User: What surface of the ASCH domain-containing protein from Fumia xinanensis does this nanobody cover? The target sequence may be a single domain of that protein.

Target: MKTIEMHLLPAPFEQIKSGKKQIEIRLYDEKRRKICVGDTIVFSKLPHKTEQLTTVVTDLSCFPTFRMLLEAFPAEQFGFENVTMEEMLEEIYEIYPCERERQWGVLSIHLKCE

Starting nanobody: QVQLVETGGGLVQTGGSLRLSCKASGRTDSIFATGWFRQAPGKERDFVAKIIVINDRTTYADSVKGRFTISRDNASNMVYLLMNNLKPEDTAVYYCAARGYYRGARNIASSYSYWGQGTQVTVSS

The two are predicted to dock like this:
Amino acid sequence: MKTIEMHLLPAPFEQIKSGKKQIEIRLYDEKRRKICVGDTIVFSKLPHKTEQLTTVVTDLSCFPTFRMLLEAFPAEQFGFENVTMEEMLEEIYEIYPCERERQWGVLSIHLKCE
Amino acid sequence: QVQLVETGGGLVQTGGSLRLSCKASGRTDSIFATGWFRQAPGKERDFVAKIIVINDRTTYADSVKGRFTISRDNASNMVYLLMNNLKPEDTAVYYCAARGYYRGARNIASSYSYWGQGTQVTVSS
């Protein structure tokens, strides 16, 4: 078991803190490949990093694409409400270009607040 | 919760340039994207450009690509629209708008929750 430091933008941070969001989505890059179930992730709230949120990894799933990941779990668990699959993907691709999705694949990180 | 104020509009000749500014205040940490829309008399509000707060990725309407540049300054909560090579068809009221997280990425007015009052841009022949 180890402690990993990551960052969150304000809206996802508050959604995980409140329990509305239980799944964080990332590219399955070299740093994320080191995450294991039972690890602690400490999220710092961007941009000032003065607030922190401690979570435990409860499950991990890898997918080749964000579409497959989003199809595997209810949209509410990611923090989306009243949006279509295409709208979710368009917002995600504003953050992560398709080229990086193809290069790395994607990871669902299931979280429980301590 | 978020207030947006535009400045920088005015009268300019064809081929000229203007820079619009949008100051955000209030709960600015809730903003995911800031954009510019424009409305000519008798028309709907049309998308012009947007910028994503976390990575400064930009998107432009086809009619303004290569002529307009959107940018932002996080320290001052400012978003700018530099408009070069202006044409009479660019004449409109320009609105700054902001969109929160988890609202979809469509470049239409209904996806944006916060709006400024608008600033007039007039491009004369």

Reply: It covers an acidic helical stretch carrying E87, E90, E91 and E94, together with a less polar patch that includes L9, P10, A11, P12, F80 and I95. The binder's CDR3 reaches across both, with CDR1 and CDR2 adding contacts. Numbering runs sequentially along each chain and follows no antibody scheme. All structures and binding effects here are computed predictions, not measurements. Each variant is compared with the baseline, the best design so far.

User: What happens with F32G and R106N in the binder?

Reply: The modelled interaction gets weaker. In the baseline, F32 in CDR1 rests against the target's E91 and I95, and R106 in CDR3 forms a salt bridge with E87. Glycine removes the ring and asparagine removes the charge, so either substitution could be responsible. The variant has no reliable pose, and the starting design remains the baseline.

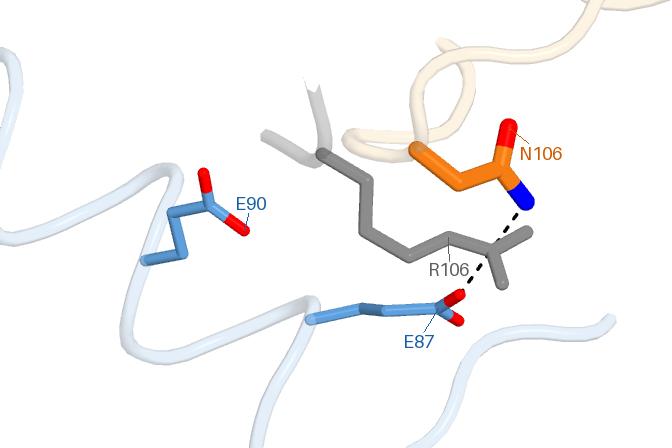
R106N near the target's E87 and E90, with the old side chain in gray, the new one in orange and target residues in blue. Only one of the repeated predictions is pictured each time, with dashes for its possible hydrogen bonds; a bond that most other predictions lack is treated as absent in the text.

User: What about S111R?

Reply: The predicted effect is negative. The binder's S111, in CDR3, has no lasting contact with the target, and the arginine variant cannot be placed with confidence. Extra positive charge might seem suited to an acidic surface, but it does not help here, and the contacts do not say why.

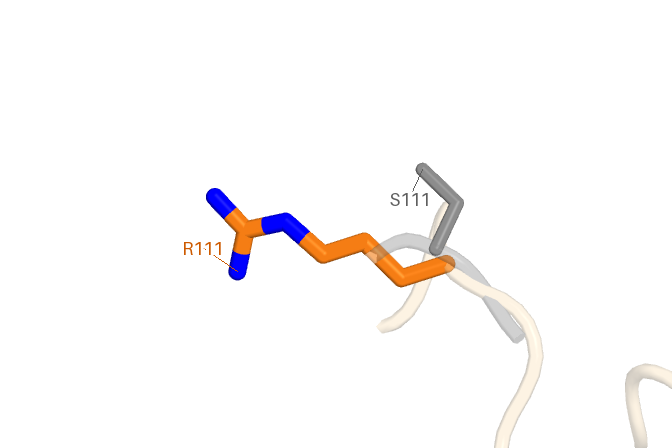
S111R laid onto the baseline pose, with no target residue close enough to draw.

User: And S30L together with S111R?

Reply: This pair also weakens the modelled interaction and leaves the pose uncertain. Neither serine steadily touches the target, including S30 in CDR1. Since S111R is unfavorable alone, the result says little about the leucine.

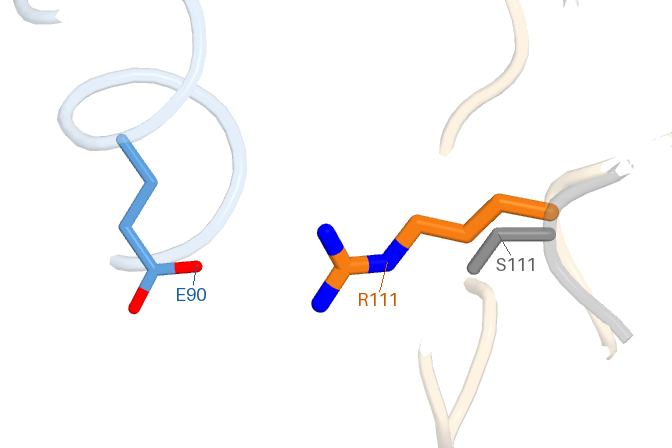
S111R from the paired variant, laid onto the baseline pose near the target's E90.

User: How does R57K fare?

Reply: Its predicted effect is negative. R57, in CDR2, only grazes the target's E94, I95 and P97. Lysine keeps the charge on a shorter side chain, yet no dependable pose emerges. Such faint contacts do not explain the loss.

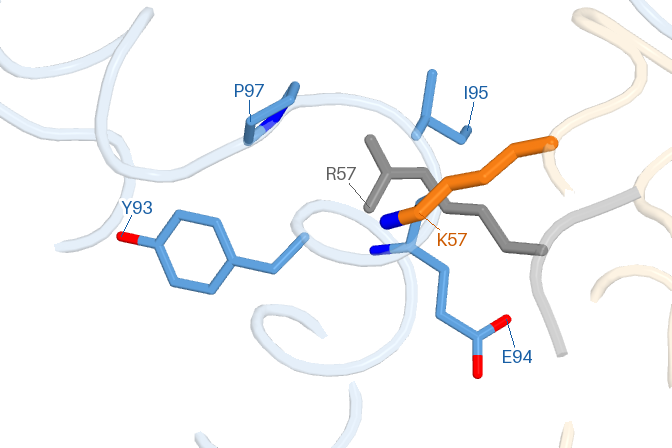
R57K beside the target's Y93, E94, I95 and P97.

User: What does R106Y do?

Reply: It makes the modelled interaction weaker. Tyrosine can donate a hydrogen bond, but it cannot replace the binder arginine's salt bridge to the target's E87. With the pose unresolved, the cause is an inference, though both substitutions tried here remove the positive charge and both variants fall behind.

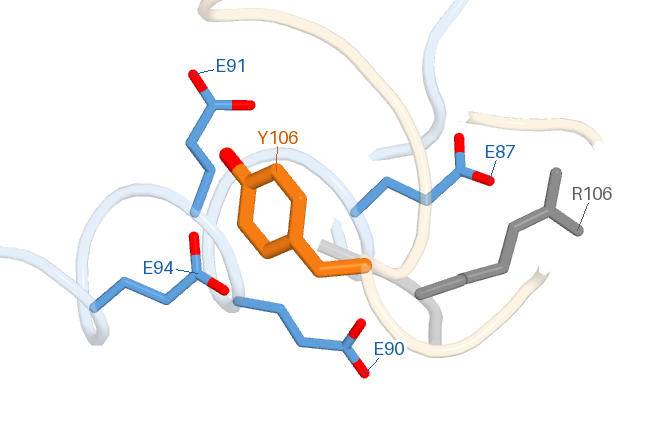
R106Y laid onto the baseline pose, with the target's E87, E90, E91 and E94.

User: And A105H?

Reply: The predicted effect is negative. The binder's A105, in CDR3, nestles against E90, E91 and E94 on the target helix. A histidine ring may need more room than this spot offers, although the model finds no convincing arrangement in which to check for crowding.

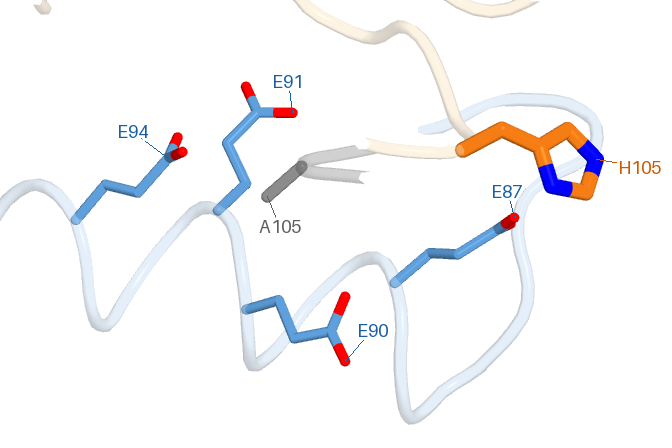
A105H laid onto the baseline pose among the target's E87, E90, E91 and E94.

User: What comes of Y101A with A105N?

Reply: The modelled interaction weakens, and the placement becomes unreliable. Y101 in CDR3 lies against the target's L9, A11 and P12, a nonpolar surface that alanine would cover poorly. Asparagine meanwhile puts a larger, polar group at binder position 105, close to the helix. Their effects cannot be separated.

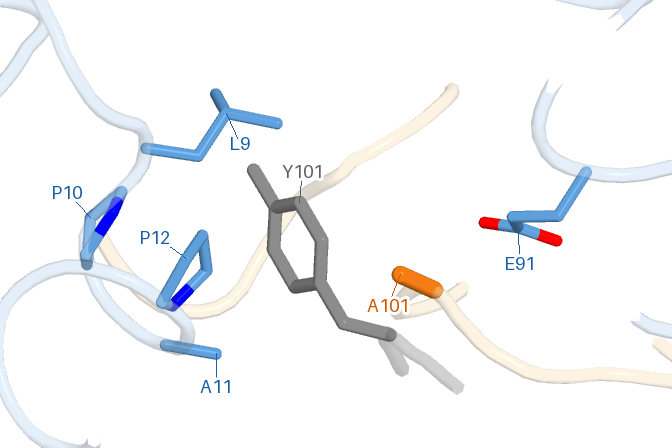
Y101A near the target's L9, P10, A11, P12 and E91.

User: How about Y102W and R103K?

Reply: Together they have a negative predicted effect. The binder's Y102 hydrogen-bonds to the target's Q15 and sits against Q15, G79 and F80, while both it and R103 make backbone hydrogen bonds to E91. Tryptophan is bulkier and lacks the hydroxyl, and lysine keeps the charge but changes its shape. Either might unsettle this part of CDR3, but there is no trustworthy pose to consult.

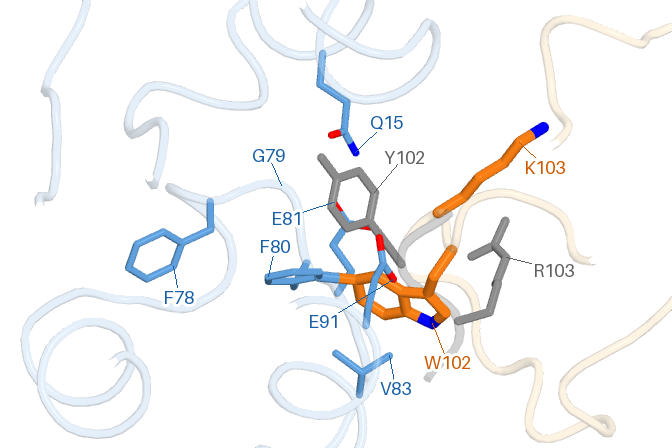
Y102W and R103K with the target's Q15, F78, G79, F80, E81, V83 and E91.

User: What if the only substitution is R103V?

Reply: The modelled interaction gets weaker, with no well-defined pose. R103 binds the target's E91 through its backbone, which valine could do in principle, so that contact alone does not explain the result. Arginine may help the loop hold its shape, and valine's branching close to the backbone could disturb it.

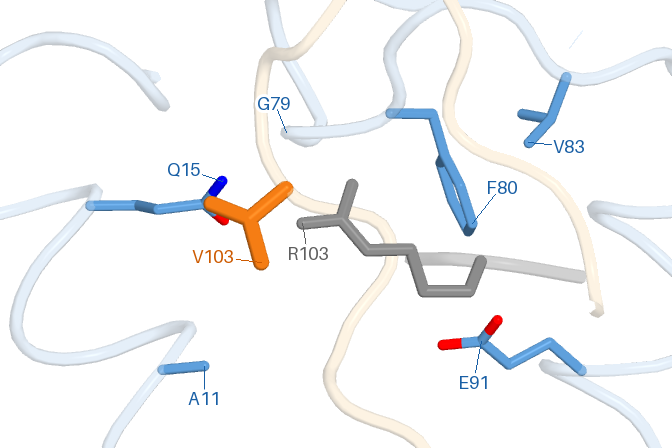
R103V laid onto the baseline pose, with the target's A11, Q15, G79, F80, V83 and E91.

User: What is predicted for F32R with I54N?

Reply: The predicted effect is negative. F32 and the CDR2 residue I54 both lean on the target's I95, and I54 also meets L9. The substitutions put a charged and a polar group against these hydrocarbon side chains, plausibly a poor match. The variant's position is uncertain, and neither substitution can be singled out.

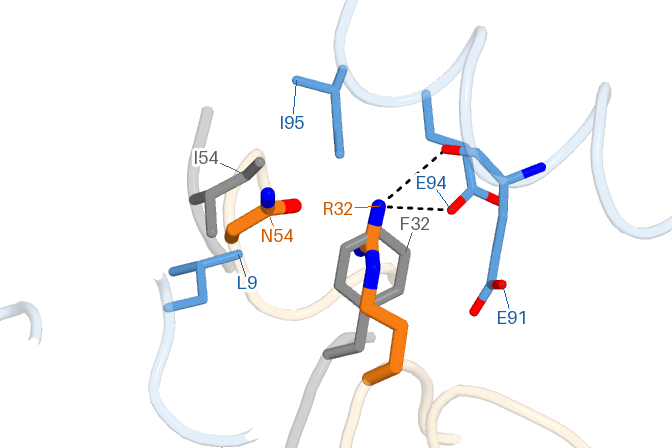
F32R and I54N near the target's L9, E91, E94 and I95.

User: And D29F with K50A?

Reply: They weaken the modelled interaction. D29 in CDR1 touches the target's P10, and K50 in CDR2 forms a salt bridge with E94. Phenylalanine could in principle suit a proline, whereas alanine cannot keep the bridge. That loss is a reasonable suspect, but the substitutions come together and yield no credible pose. The baseline is still the starting design.

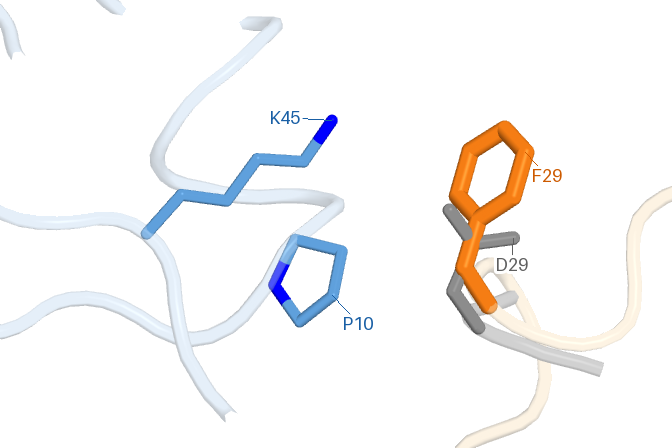
D29F near the target's P10 and K45.

User: What about S30L with A105G?

Reply: The modelled interaction gets much stronger, and this variant becomes the baseline. L30, like the serine before it, makes no steady target contact. At binder position 105, alanine's packing against E90, E91 and E94 gives way to a hydrogen bond between the backbones of glycine and the target's E87. Elsewhere, F32 gains contact with E94, and R106 now also lies against E87.

Glycine's small size and flexibility may let CDR3 settle closer to the helix, which would fit the poorer results with histidine and asparagine. Neither substitution is tested alone, however, so the gain belongs to the pair.

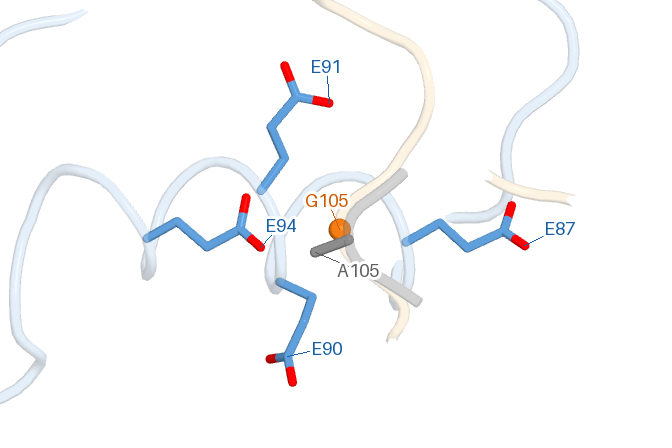
A105G beside the target's E87, E90, E91 and E94.

User: How does R57K do on this baseline?

Reply: The predicted effect is about neutral, so R57 stays. The binder's arginine brushes the target from Y93 to P97, while lysine makes a hydrogen bond to the backbone of Y93. A new bond need not bring a net gain. The same substitution is unfavorable in the starting design, so its effect appears to depend on the rest of the binder.

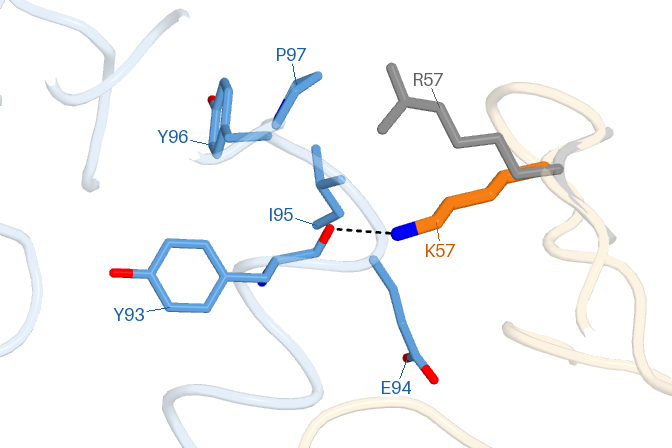
R57K alongside the target's Y93, E94, I95, Y96 and P97.

User: What happens with R57Y and G105H?

Reply: The modelled interaction becomes much weaker, and the pose is no longer clear. Tyrosine removes a positive charge at the binder's light contact with Y93 through P97. Histidine adds bulk where G105 bonds to the backbone of the target's E87. The earlier A105H result makes histidine a suspect, but tyrosine may contribute too.

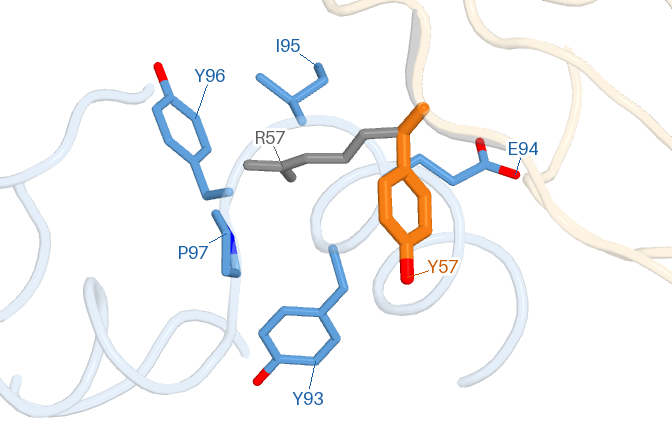
R57Y laid onto the baseline pose, with the target's Y93, E94, I95, Y96 and P97.

User: And K50R?

Reply: The predicted effect is negative. Arginine keeps the salt bridge to the target's E94 and adds packing against it, while the binder's R99, in CDR3, loses its bridge to E91. The larger charged group may disturb the arrangement around these glutamates. Keeping the charge is not enough here, and K50 stays.

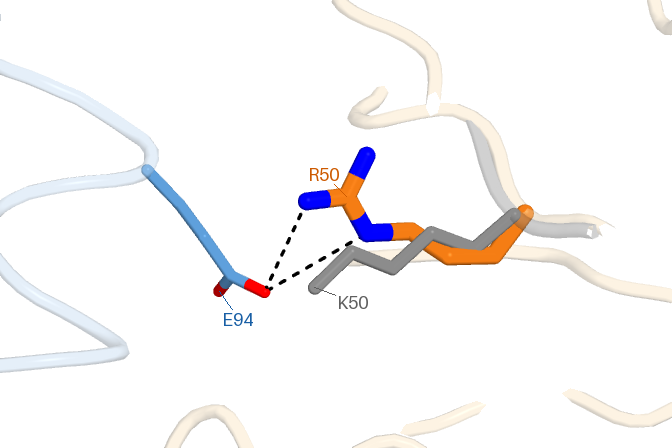
K50R next to the target's E94.

User: What does F32L do?

Reply: It strengthens the modelled interaction and is carried into the baseline. Leucine keeps phenylalanine's contacts with the target's E91 and I95 but gives up E94. The binder's Y102 gains contact with A11, while Y101 loses P12 and R99 loses its bridge to E91.

A smaller nonpolar side chain may fit better here while still reaching I95. Because the R99 bridge to E91 disappears in this variant too, its loss alone is unlikely to explain the K50R result.

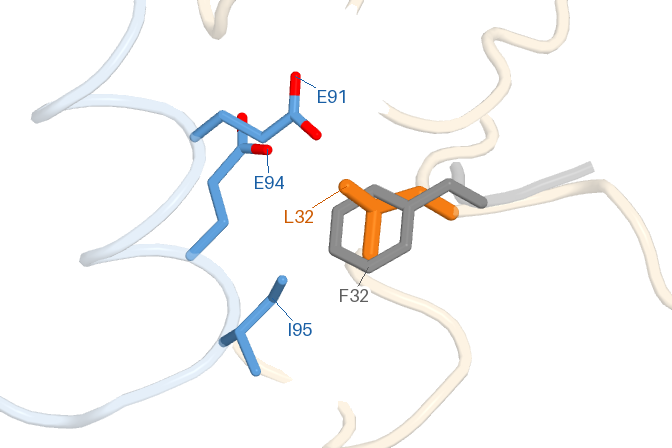
F32L near the target's E91, E94 and I95.

User: How about L32V with Y102F?

Reply: The predicted effect is strongly negative, so the baseline stands. Valine loses leucine's packing on the target's E91 and I95 and only skims E94. Phenylalanine keeps tyrosine's contacts with A11, P12, Q15, G79 and F80, along with the backbone bond to E91, and the binder's Y101 regains P12. The contacts suggest that valine is too short, though a cost from removing the tyrosine hydroxyl cannot be excluded.

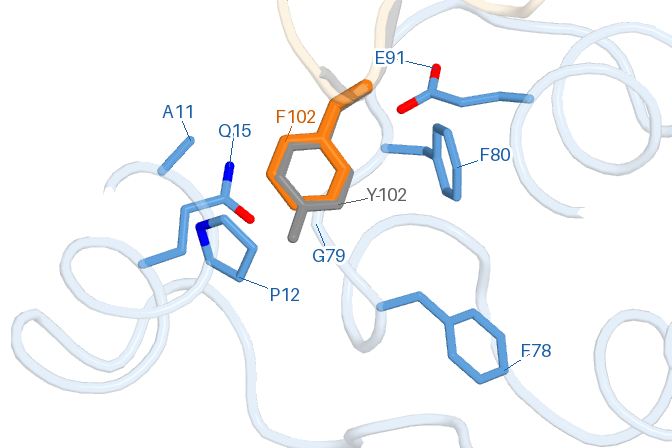
Y102F with the target's A11, P12, Q15, F78, G79, F80 and E91.

User: Which design comes out best overall?

Reply: The one carrying S30L, F32L and A105G. Its modelled interaction is much stronger than the starting design's, and the predicted interface is moderately confident.

Final nanobody: QVQLVETGGGLVQTGGSLRLSCKASGRTDLILATGWFRQAPGKERDFVAKIIVINDRTTYADSVKGRFTISRDNASNMVYLLMNNLKPEDTAVYYCAARGYYRGGRNIASSYSYWGQGTQVTVSS

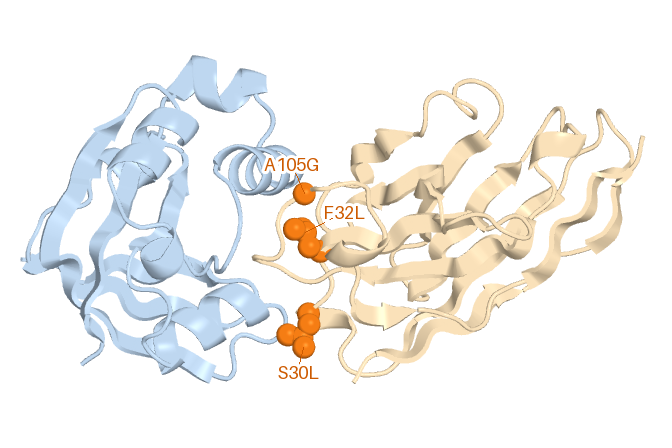
The whole final complex, with the target in pale blue, the binder in pale orange and side chains that differ from the start as orange spheres.

User: What does this target want from a binder?

Reply: The predictions favor well-placed positive charges along the acidic helix, with the binder's K50 and R99 pairing with E94 and R106 with E87. They also favor a close approach by CDR3, whose backbone at positions 102 to 104 bonds to E91 and at G105 to E87. That glycine's benefit is seen only together with L30. In CDR2, N55 and R57 add hydrogen bonds to the target backbone at E94 and Y93.

The less polar patch appears to suit nonpolar and aromatic side chains of the right size. Leucine at binder position 32 and I54 meet I95, Y101 covers L9 and A11, and Y102 spans A11, P12, Q15, G79 and F80.

The predictions discourage bulk at binder position 105, losing the charge at 106, valine at 103, and arginine at 50 or 111. With less certainty, because the evidence comes from paired substitutions, they also argue against very short or charged side chains at 32, a polar one at 54, and replacing either tyrosine at 101 or 102.